# Substitutions in a minibinder against a DUF2237 domain-containing protein

The target is a DUF2237 domain-containing protein.

Target sequence: MTDDLEDRNVYGTELEPCSTDPMTGFLRDGCCRRVEGDRGRHEICAVMTEEFLRFSRAQGNDLVTPRPEFEFPGLEPGDRWCLCVARWLEAVEADSAPPVVLEATHEAVLRDVEPDLLRDHEHEGRVDSGSGTEE

Starting binder sequence: RSVYQEMREFFKNNGLEEALDEVKKQFGVTDEDLNKMSAEEALKLVLKLIKEADLSKSLKERLKRVVIRFWMMRH

Predicted complex (target, then binder):
């Protein structure tokens, strides 16, 4: 039993992993956790778009160029990544925000971000259809 | 307050402030030296010094991880 079970997404359910390939998260554990001391608050699981990556680079936050010395792989459109809350909001203001995966976005974001704003940017691909042999 | 001072606070919160000071001591690098650098330059220098320091491999990995997390905090 650990306090990890206290990490919840914006729906109030258990926080789902954002991405392990690329391996994301402030702790590099694939999850957009609330971490004391993480001033960036890497709590939003976002799906990278070409538009956001270009915008972010123009704002001085280059997420495209690999930084092997910082174990940062460089991101491509379609990659999921735990973004800083403030960087995401900056992009919203400029109409360049990437879509978000709400099941993997930490509930702590709601202290600074309206739920409707998050919902307006929800990534459509969150549903595992289970369309295989059964319903 | 400077980027370096923010970095020191981050190391302190991770229990590694004394280890960072030891690295700086081994190479004669002062707070003033680091305070004059840009964020990117300071982080790269600190990471290089950690790699070259006379410290255990385990401690070097812990220090490196903290630098990476601090870089992430800004990105």
């Amino acid at each position: 039993m650990t306090d990890d079970l206290e990490d919840r997404n914006v729906y109030g359910t258990e926080l789902e992993p954002c991405s392990t390939d690329p391996m994301t998260g402030f702790l590099r554990d694939g999850c957009c956790r609330r971490v004391e001391g993480d001033r960036g608050r890497h709590e939003i699981c976002a799906v990278m778009t070409e538009e956001f990556l270009r915008f972010s680079r123009a704002q001085g936050n280059d997420l495209v160029t690999p930084r092997p010395e910082f174990e940062f792989p460089g991101l491509e459109p379609g990659d999921r990544w735990c973004l800083c809350v403030a960087r995401w909001l900056e992009a919203v203001e400029a109409d360049s925000a990437p879509p978000v995966v709400l099941e993997a976005t930490h509930e702590a974001v709601l202290r600074d971000v309206e739920p409707d704003l998050l919902r307006d940017h929800e990534h459509e691909g969150r549903v595992d259809s289970g369309s295989g042999t059964e319903e | 307050r400077s980027v370096y001072q923010e970095m020191r606070e981050f190391f302190k919160n991770n229990g590694l402030e004394e280890a960072l000071d030891e690295v700086k001591k081994q190479f004669g690098v002062t707070d003033e030296d680091l305070n004059k650098m840009s964020a990117e330059e300071a982080l790269k220098l600190v990471l290089k010094l950690i790699k070259e320091a006379d410290l255990s491999k385990s401690l070097k990995e812990r220090l490196k991880r903290v630098v990476i997390r601090f870089w992430m905090m800004r990105h």

All structures and binding outcomes here are computed predictions, not measurements.

## The binder's C-terminus

The predicted consequence of His75Arg is stronger binding than the starting design. Histidine, the binder's last residue, rests against target Asn61 and makes a backbone hydrogen bond with it. Arginine keeps that bond and adds one through its side chain, although binder Phe10 slips off target Phe26. A long, flexible hydrogen-bond donor plausibly suits the asparagine better. This mutant becomes the current lead.

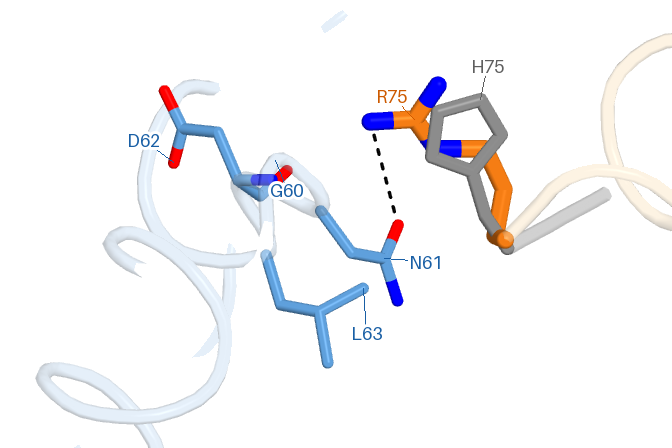
His75Arg beside target Gly60 to Leu63, with the old side chain gray, the new one orange and target residues blue. These views use one predicted model apiece and draw its polar contacts as dashes; only those that persist from model to model count as bonds in the text.

## Helices 4 and 5 at the target's acidic loop

Next comes Leu47Ile + Lys64Leu, and the predicted call is reduced binding. On binder helix 4, Leu47 lies against target Glu69 and Phe70, whereas isoleucine reaches only Phe70. On helix 5, Lys64 forms a salt bridge with target Glu71, and leucine finds no lasting partner. Either loss could matter, and the lead stands.

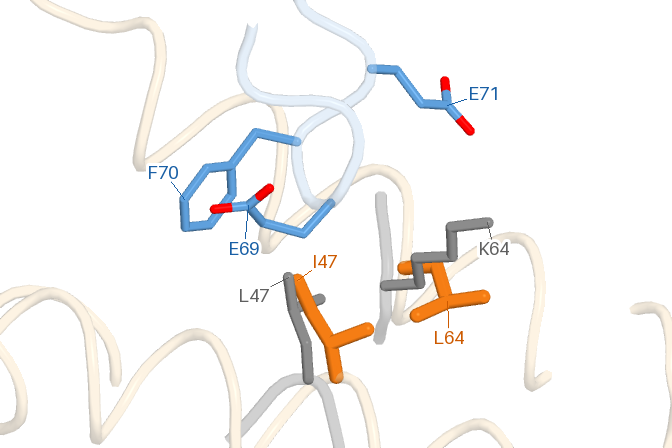
Leu47Ile + Lys64Leu with target Glu69, Phe70 and Glu71.

Carrying Lys64Met alone, the binder is predicted to be weaker than the current lead. Methionine has much of lysine's reach but no charge, and the salt bridge to target Glu71 disappears with nothing in its place. This suggests that the positive charge is what makes Lys64 useful, so lysine stays.

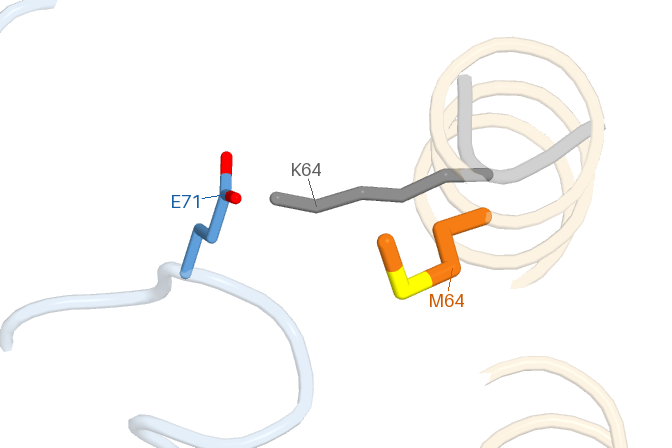
Lys64Met with target Glu71.

## The aromatic contacts and the tail

For Arg69Ala + Arg75Ala, predicted affinity is far lower than the current lead's. Binder position 69, on helix 5, still touches target Phe26 as alanine, though binder Met73 loses that ring. Ala75 gives up the hydrogen bonding to target Asn61 and only grazes Asn61, Cys84 and Arg87. The loosened tail is a likely cause, but it is not tested alone. Neither alanine is kept.

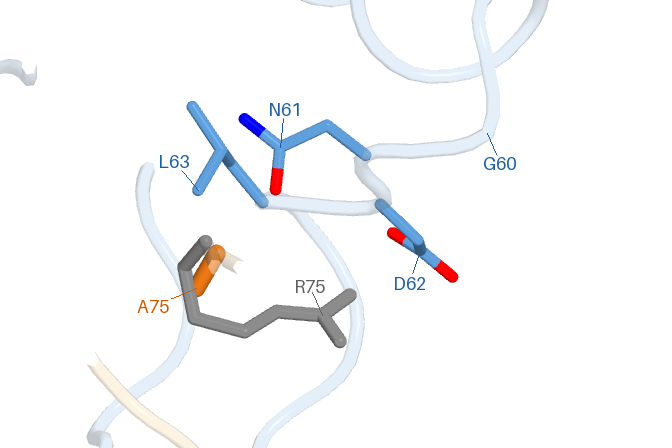
Arg75Ala with target Gly60 to Leu63.

With Lys44Tyr + Arg69Lys, the modelled complex seems much more loosely bound. Lys44, on binder helix 4, both leans on target Glu69 and pairs with its charge, while tyrosine can keep only the contact. Lys69 hardly reaches target Phe26, where arginine sat against it, and binder Met72 also leaves that ring. With two patches disturbed, the blame cannot be divided, and the mutant is dropped.

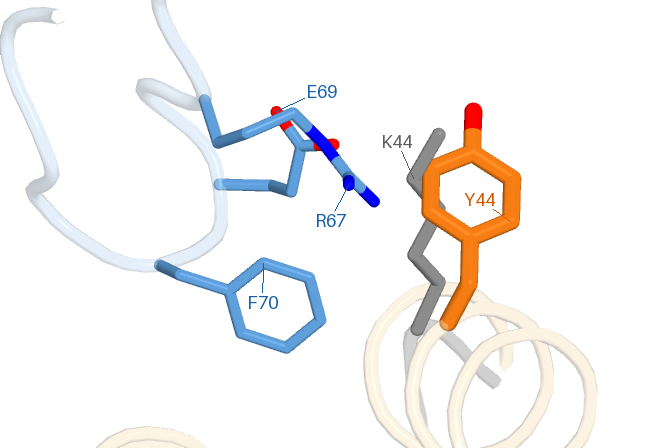
Lys44Tyr with target Arg67, Glu69 and Phe70.

The Leu43Tyr + Trp71Tyr mutant is expected to bind far less tightly than the current lead. Tyr43, on binder helix 4, meets target Phe70 just as leucine does. On helix 5, Trp71 spans target Arg67, Phe70 and Phe72, but the smaller tyrosine keeps only the phenylalanines. Binder Met72 again loses target Phe26. The broad indole may be needed to fill this site, and the lead is unchanged.

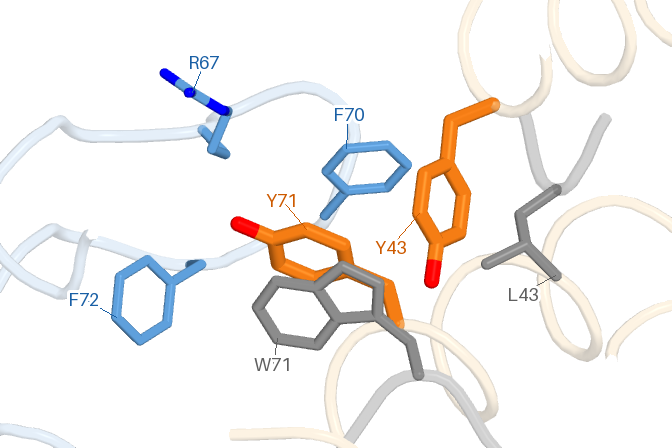
Leu43Tyr + Trp71Tyr with target Arg67, Phe70 and Phe72.

The computed consequence of Ile68Arg + Arg75Lys is greatly weakened binding. On binder helix 5, Arg68 keeps isoleucine's contacts with target Phe70 and Glu71 and adds a salt bridge to Glu71. Binder Lys64 loses its own bridge there, so the pairing merely changes hands. Lys75 holds target Asn61 only by the backbone bond, and binder Arg74 loses its backbone hydrogen bond to target Arg87. Keeping the tail's charge does not rescue this pair, which is set aside.

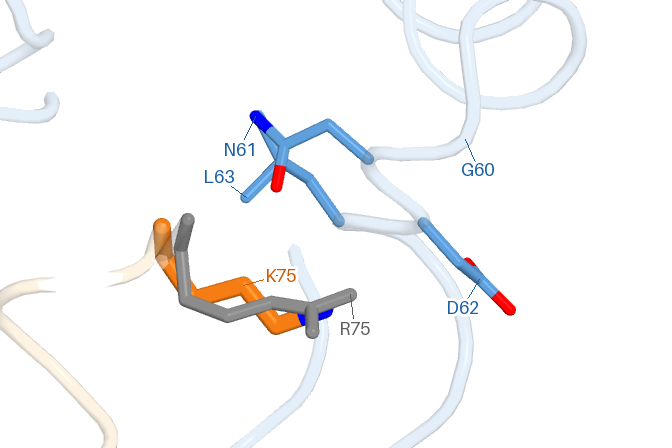
Arg75Lys with target Gly60 to Leu63.

## Helix 5 around target Phe26

For Arg65Glu + Met73Tyr, both on binder helix 5, the predicted call is sharply reduced binding. Arg65 forms a salt bridge with target Glu71, whereas glutamate makes no stable contact. Tyr73 keeps methionine's contacts with target Phe26 and Arg39, reaches Asp38 and hydrogen-bonds to Arg39. The backbone bond to target Arg87 passes from binder Arg74 to Arg75. Reversing a charge near Glu71 may outweigh the added contacts, or tyrosine may itself fit poorly. Neither is retained.

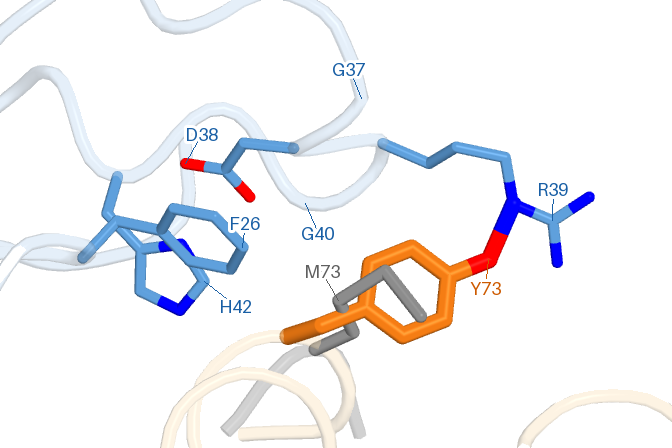
Met73Tyr with target Phe26, Gly37 to Gly40 and His42.

Carrying Arg69Ser + Met72Tyr, the binder is predicted to be about as strong as the current lead. The short Ser69 only brushes target Phe26. Tyr72, on the same binder helix, preserves methionine's packing against target Phe26 and Arg28 and its backbone hydrogen bond to His42, while adding contact with Trp81 and a hydrogen bond to Arg28. A gain and a loss may cancel, or both may be unimportant. The lead stays as it is.

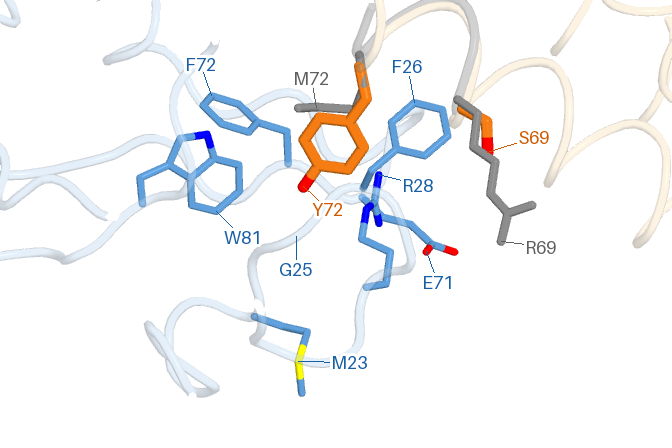
Arg69Ser + Met72Tyr with target residues including Phe26, Arg28 and Trp81.

## Target Phe70, its neighbours and the tail

For Ile68Val, computed affinity is lower than the current lead's. Valine still lies against target Phe70 and Glu71, and binder Val67 now touches Phe70 too, so the contacts offer no clear explanation. One carbon fewer may leave the packing less snug. Isoleucine stays.

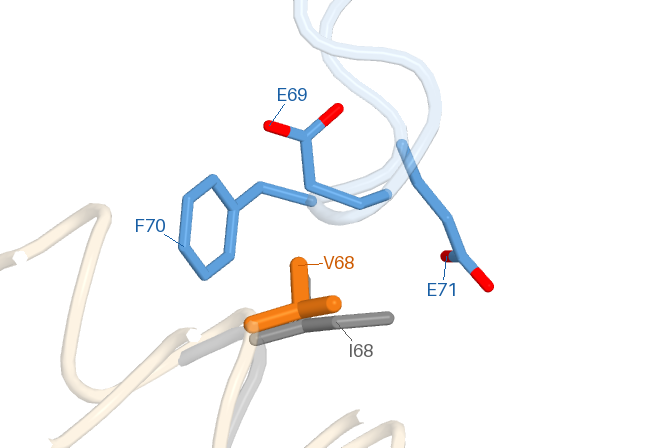
Ile68Val with target Glu69, Phe70 and Glu71.

With Glu40Arg, the predicted complex seems more loosely bound. Glu40, on binder helix 4, forms a salt bridge with target Arg67, though it also sits near the like-charged Glu69. Arginine puts a positive charge beside Arg67, and binder Arg74 loses its bond to target Arg87. Turning attraction into repulsion probably accounts for the drop, and glutamate is kept.

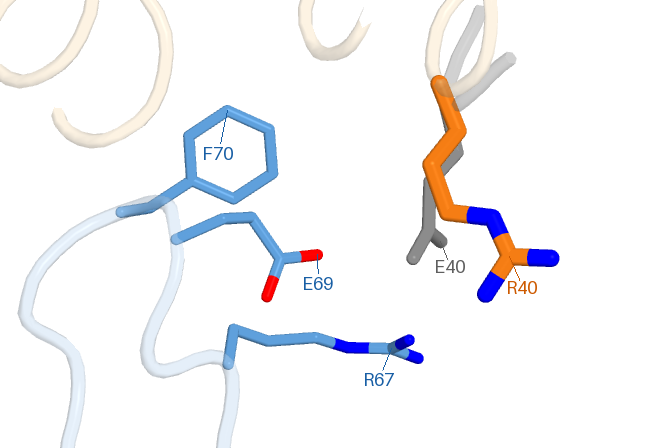
Glu40Arg with target Arg67, Glu69 and Phe70.

The Lys44Tyr + Arg75Tyr mutant is predicted to bind much less tightly than the current lead. Binder Tyr44 trades lysine's salt bridge with target Glu69 for a hydrogen bond and also reaches Phe70. Tyr75 loses the bonds to target Asn61, only skimming Asn61, Leu63 and Cys84, and binder Arg74 lets go of target Arg87. The tail looks poorly anchored, though both mutants containing Tyr44 fare badly too. The lead stands.

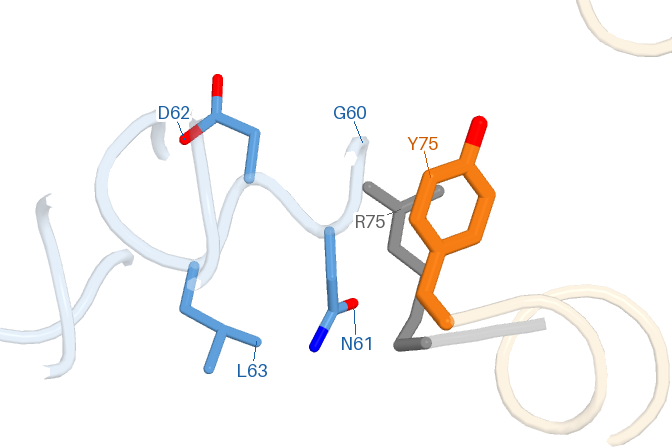
Arg75Tyr with target Gly60 to Leu63.

The modelled consequence of Leu43Ala + Met73Phe is severely weakened binding. In the lead, binder Leu43 lies on target Phe70, and Met73 on target Phe26 and Arg39. The mutant cannot be placed on the target with confidence, so its contacts cannot be read. Trimming one hydrophobic side chain while stiffening another might spoil the fit, but that is conjecture. It is discarded.

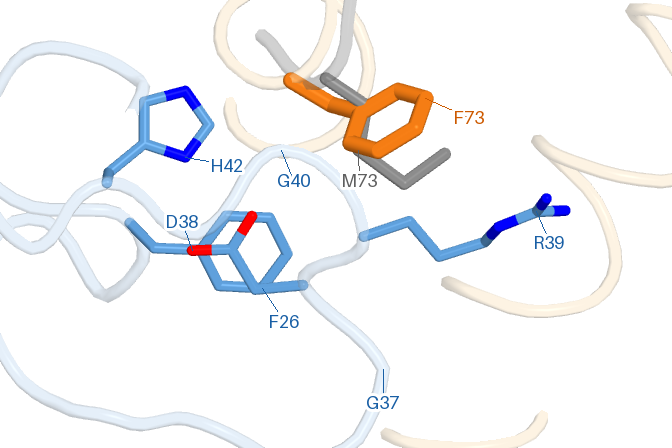
Met73Phe with target Phe26, Gly37 to Gly40 and His42.

For Leu43Ser + Leu47Met, the predicted call is essentially unchanged binding. Even serine at binder position 43 stays against target Phe70, and Met47 keeps Phe70 while losing Glu69. Binder Met72 leaves target Phe26, and binder Glu40 no longer crowds the like-charged target Glu69. Position 43 therefore seems not to require a large hydrophobic residue, at least alongside Met47. The lead is not replaced.

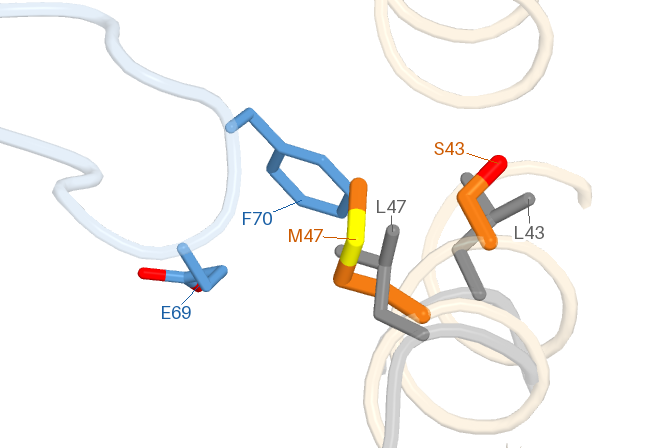
Leu43Ser + Leu47Met with target Glu69 and Phe70.

Carrying Ile68Val + Arg75Leu, the binder is expected to be far weaker than the current lead. Binder Val68 now touches target Phe70 but not Glu71. Leu75 keeps the backbone bond to target Asn61 and settles against Leu63 and Phe72, but the side-chain hydrogen bond goes, as does binder Arg74's bond to target Arg87. Ile68Val alone costs less, which suggests that leucine adds to the damage. Neither is carried forward.

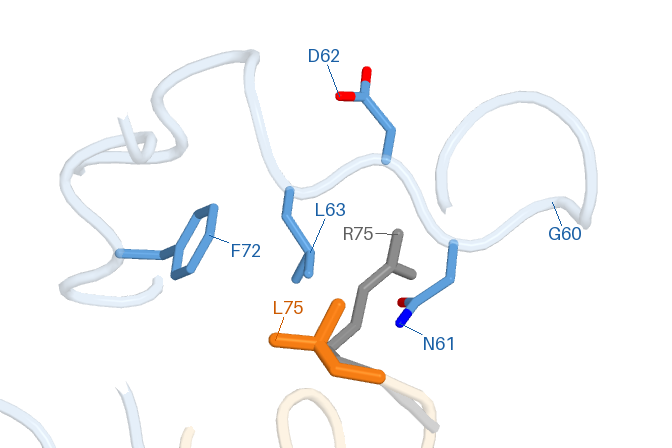
Arg75Leu with target Gly60 to Leu63 and Phe72.

## The end of helix 5 and the flanking helices

For Arg69Gln + Met73Leu, predicted affinity is higher than the current lead's. Binder Gln69 lies against target Phe26 as arginine does. Leu73 keeps methionine's contacts with target Phe26 and Arg39 and extends to Asp38. Branched leucine may fit this surface better, and removing a positive charge near a patch bearing target Arg28 and Arg39 may help, but neither substitution is tested alone. Both enter the new lead.

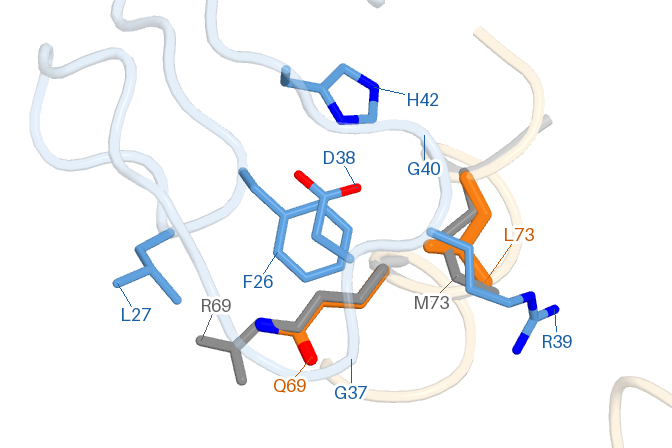
Arg69Gln + Met73Leu with target Phe26, Leu27, Gly37 to Gly40 and His42.

With Glu40Ala + Leu47Met, the computed complex seems more loosely bound than this lead. Binder Ala40 cannot form the salt bridge to target Arg67, Met47 only grazes target Glu69 and Phe70, and binder Lys44 loses its bridge to Glu69. New contacts from binder Val67 to target Phe70 and binder Met72 to target Trp81 apparently do not compensate. Since Met47 is tolerated in an earlier pair, suspicion leans toward the missing glutamate. The mutant is dropped.

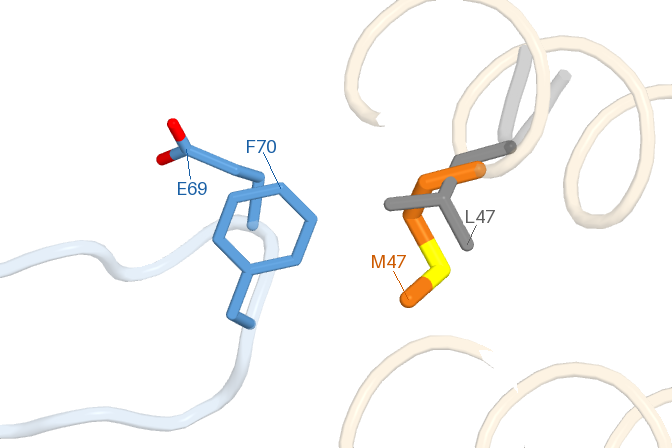
Leu47Met with target Glu69 and Phe70.

The Phe10Asp + Ile68Lys mutant is predicted to bind far less tightly than the current lead. Phe10, on binder helix 1, makes only glancing contact with target Phe26, Gly37 and Arg39, while aspartate gains a salt bridge to Arg39. Lys68 keeps target Phe70 but loses Glu71, and binder Lys64's bridge to Glu71 breaks. Replacing two hydrophobic residues with charges may disturb the interface or the binder's own packing. The lead is unchanged.

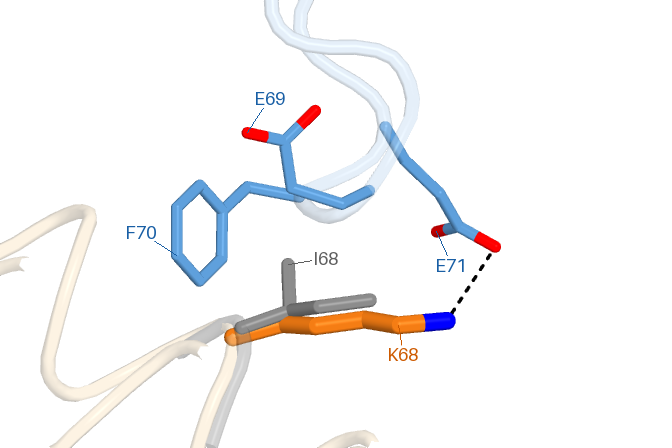
Ile68Lys with target Glu69, Phe70 and Glu71.

The predicted consequence of Leu43Tyr + Arg74Gly is strengthened binding. Binder Tyr43 takes over leucine's contact with target Phe70, and Gly74 keeps the backbone hydrogen bond to target Arg87. Binder Arg75 exchanges its side-chain hydrogen bond to target Asn61 for packing, and binder Lys44 loses its bridge to target Glu69. These contacts do not explain the gain. Glycine may relax the tail or ease repulsion with Arg87, or tyrosine may cover Phe70 better. Both are kept, and the result points to Trp71Tyr as the likelier liability in the earlier Tyr43 mutant.

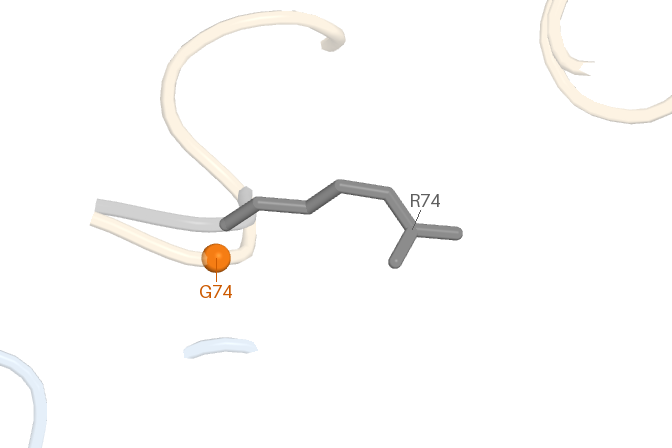
Arg74Gly, with no target residue close enough to be drawn.

## What the target wants

The best design combines Leu43Tyr, Arg69Gln, Met73Leu, Arg74Gly and His75Arg. Its interface is modelled with confidence, and it is predicted to bind far better than the starting design.

Final binder sequence: RSVYQEMREFFKNNGLEEALDEVKKQFGVTDEDLNKMSAEEAYKLVLKLIKEADLSKSLKERLKRVVIQFWMLGR

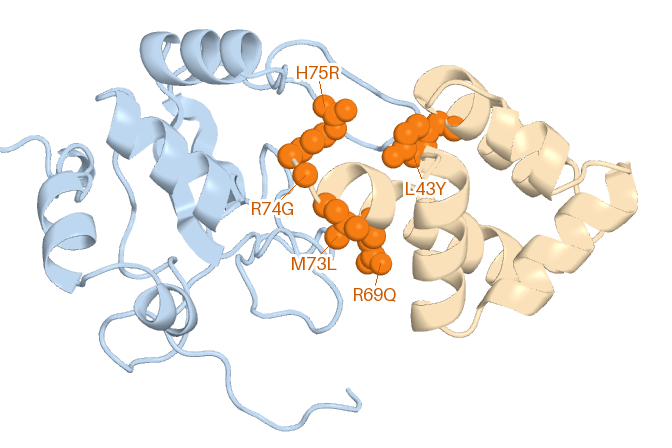
The whole final complex, with the target pale blue, the binder pale orange and side chains that differ from the start as orange spheres.

The predictions favor hydrophobic cover over the target's loop phenylalanines. Binder Tyr43, Leu47, Ile68 and Trp71 surround target Phe70, with the tryptophan also reaching Arg67 and Phe72. Position 43 accepts varied side chains, whereas position 68 does best as isoleucine. Binder Gln69, Met72 and Leu73 cover target Phe26, and Met72 also makes a backbone bond to target His42. Tyrosine is tolerated at 72 alongside Ser69, while aromatic residues at 73 appear only in pairs that fare badly.

Around this packing, the predictions favor complementary charges: an acid at binder position 40 for target Arg67, and a base at 64 for target Glu71. In the tail, they favor Gly74, tested only with Tyr43, near target Arg87, and Arg75 against target Asn61. Every mutant replacing that arginine does far worse, though each carries another substitution and its side-chain hydrogen bond is absent from the final model.

The changes to avoid, on these predictions, are removing or reversing those charges, shrinking Ile68 or probably Trp71, and putting a charge at binder position 68. A new salt bridge or hydrogen bond is not enough to recommend a substitution, especially when an existing one is lost along the way.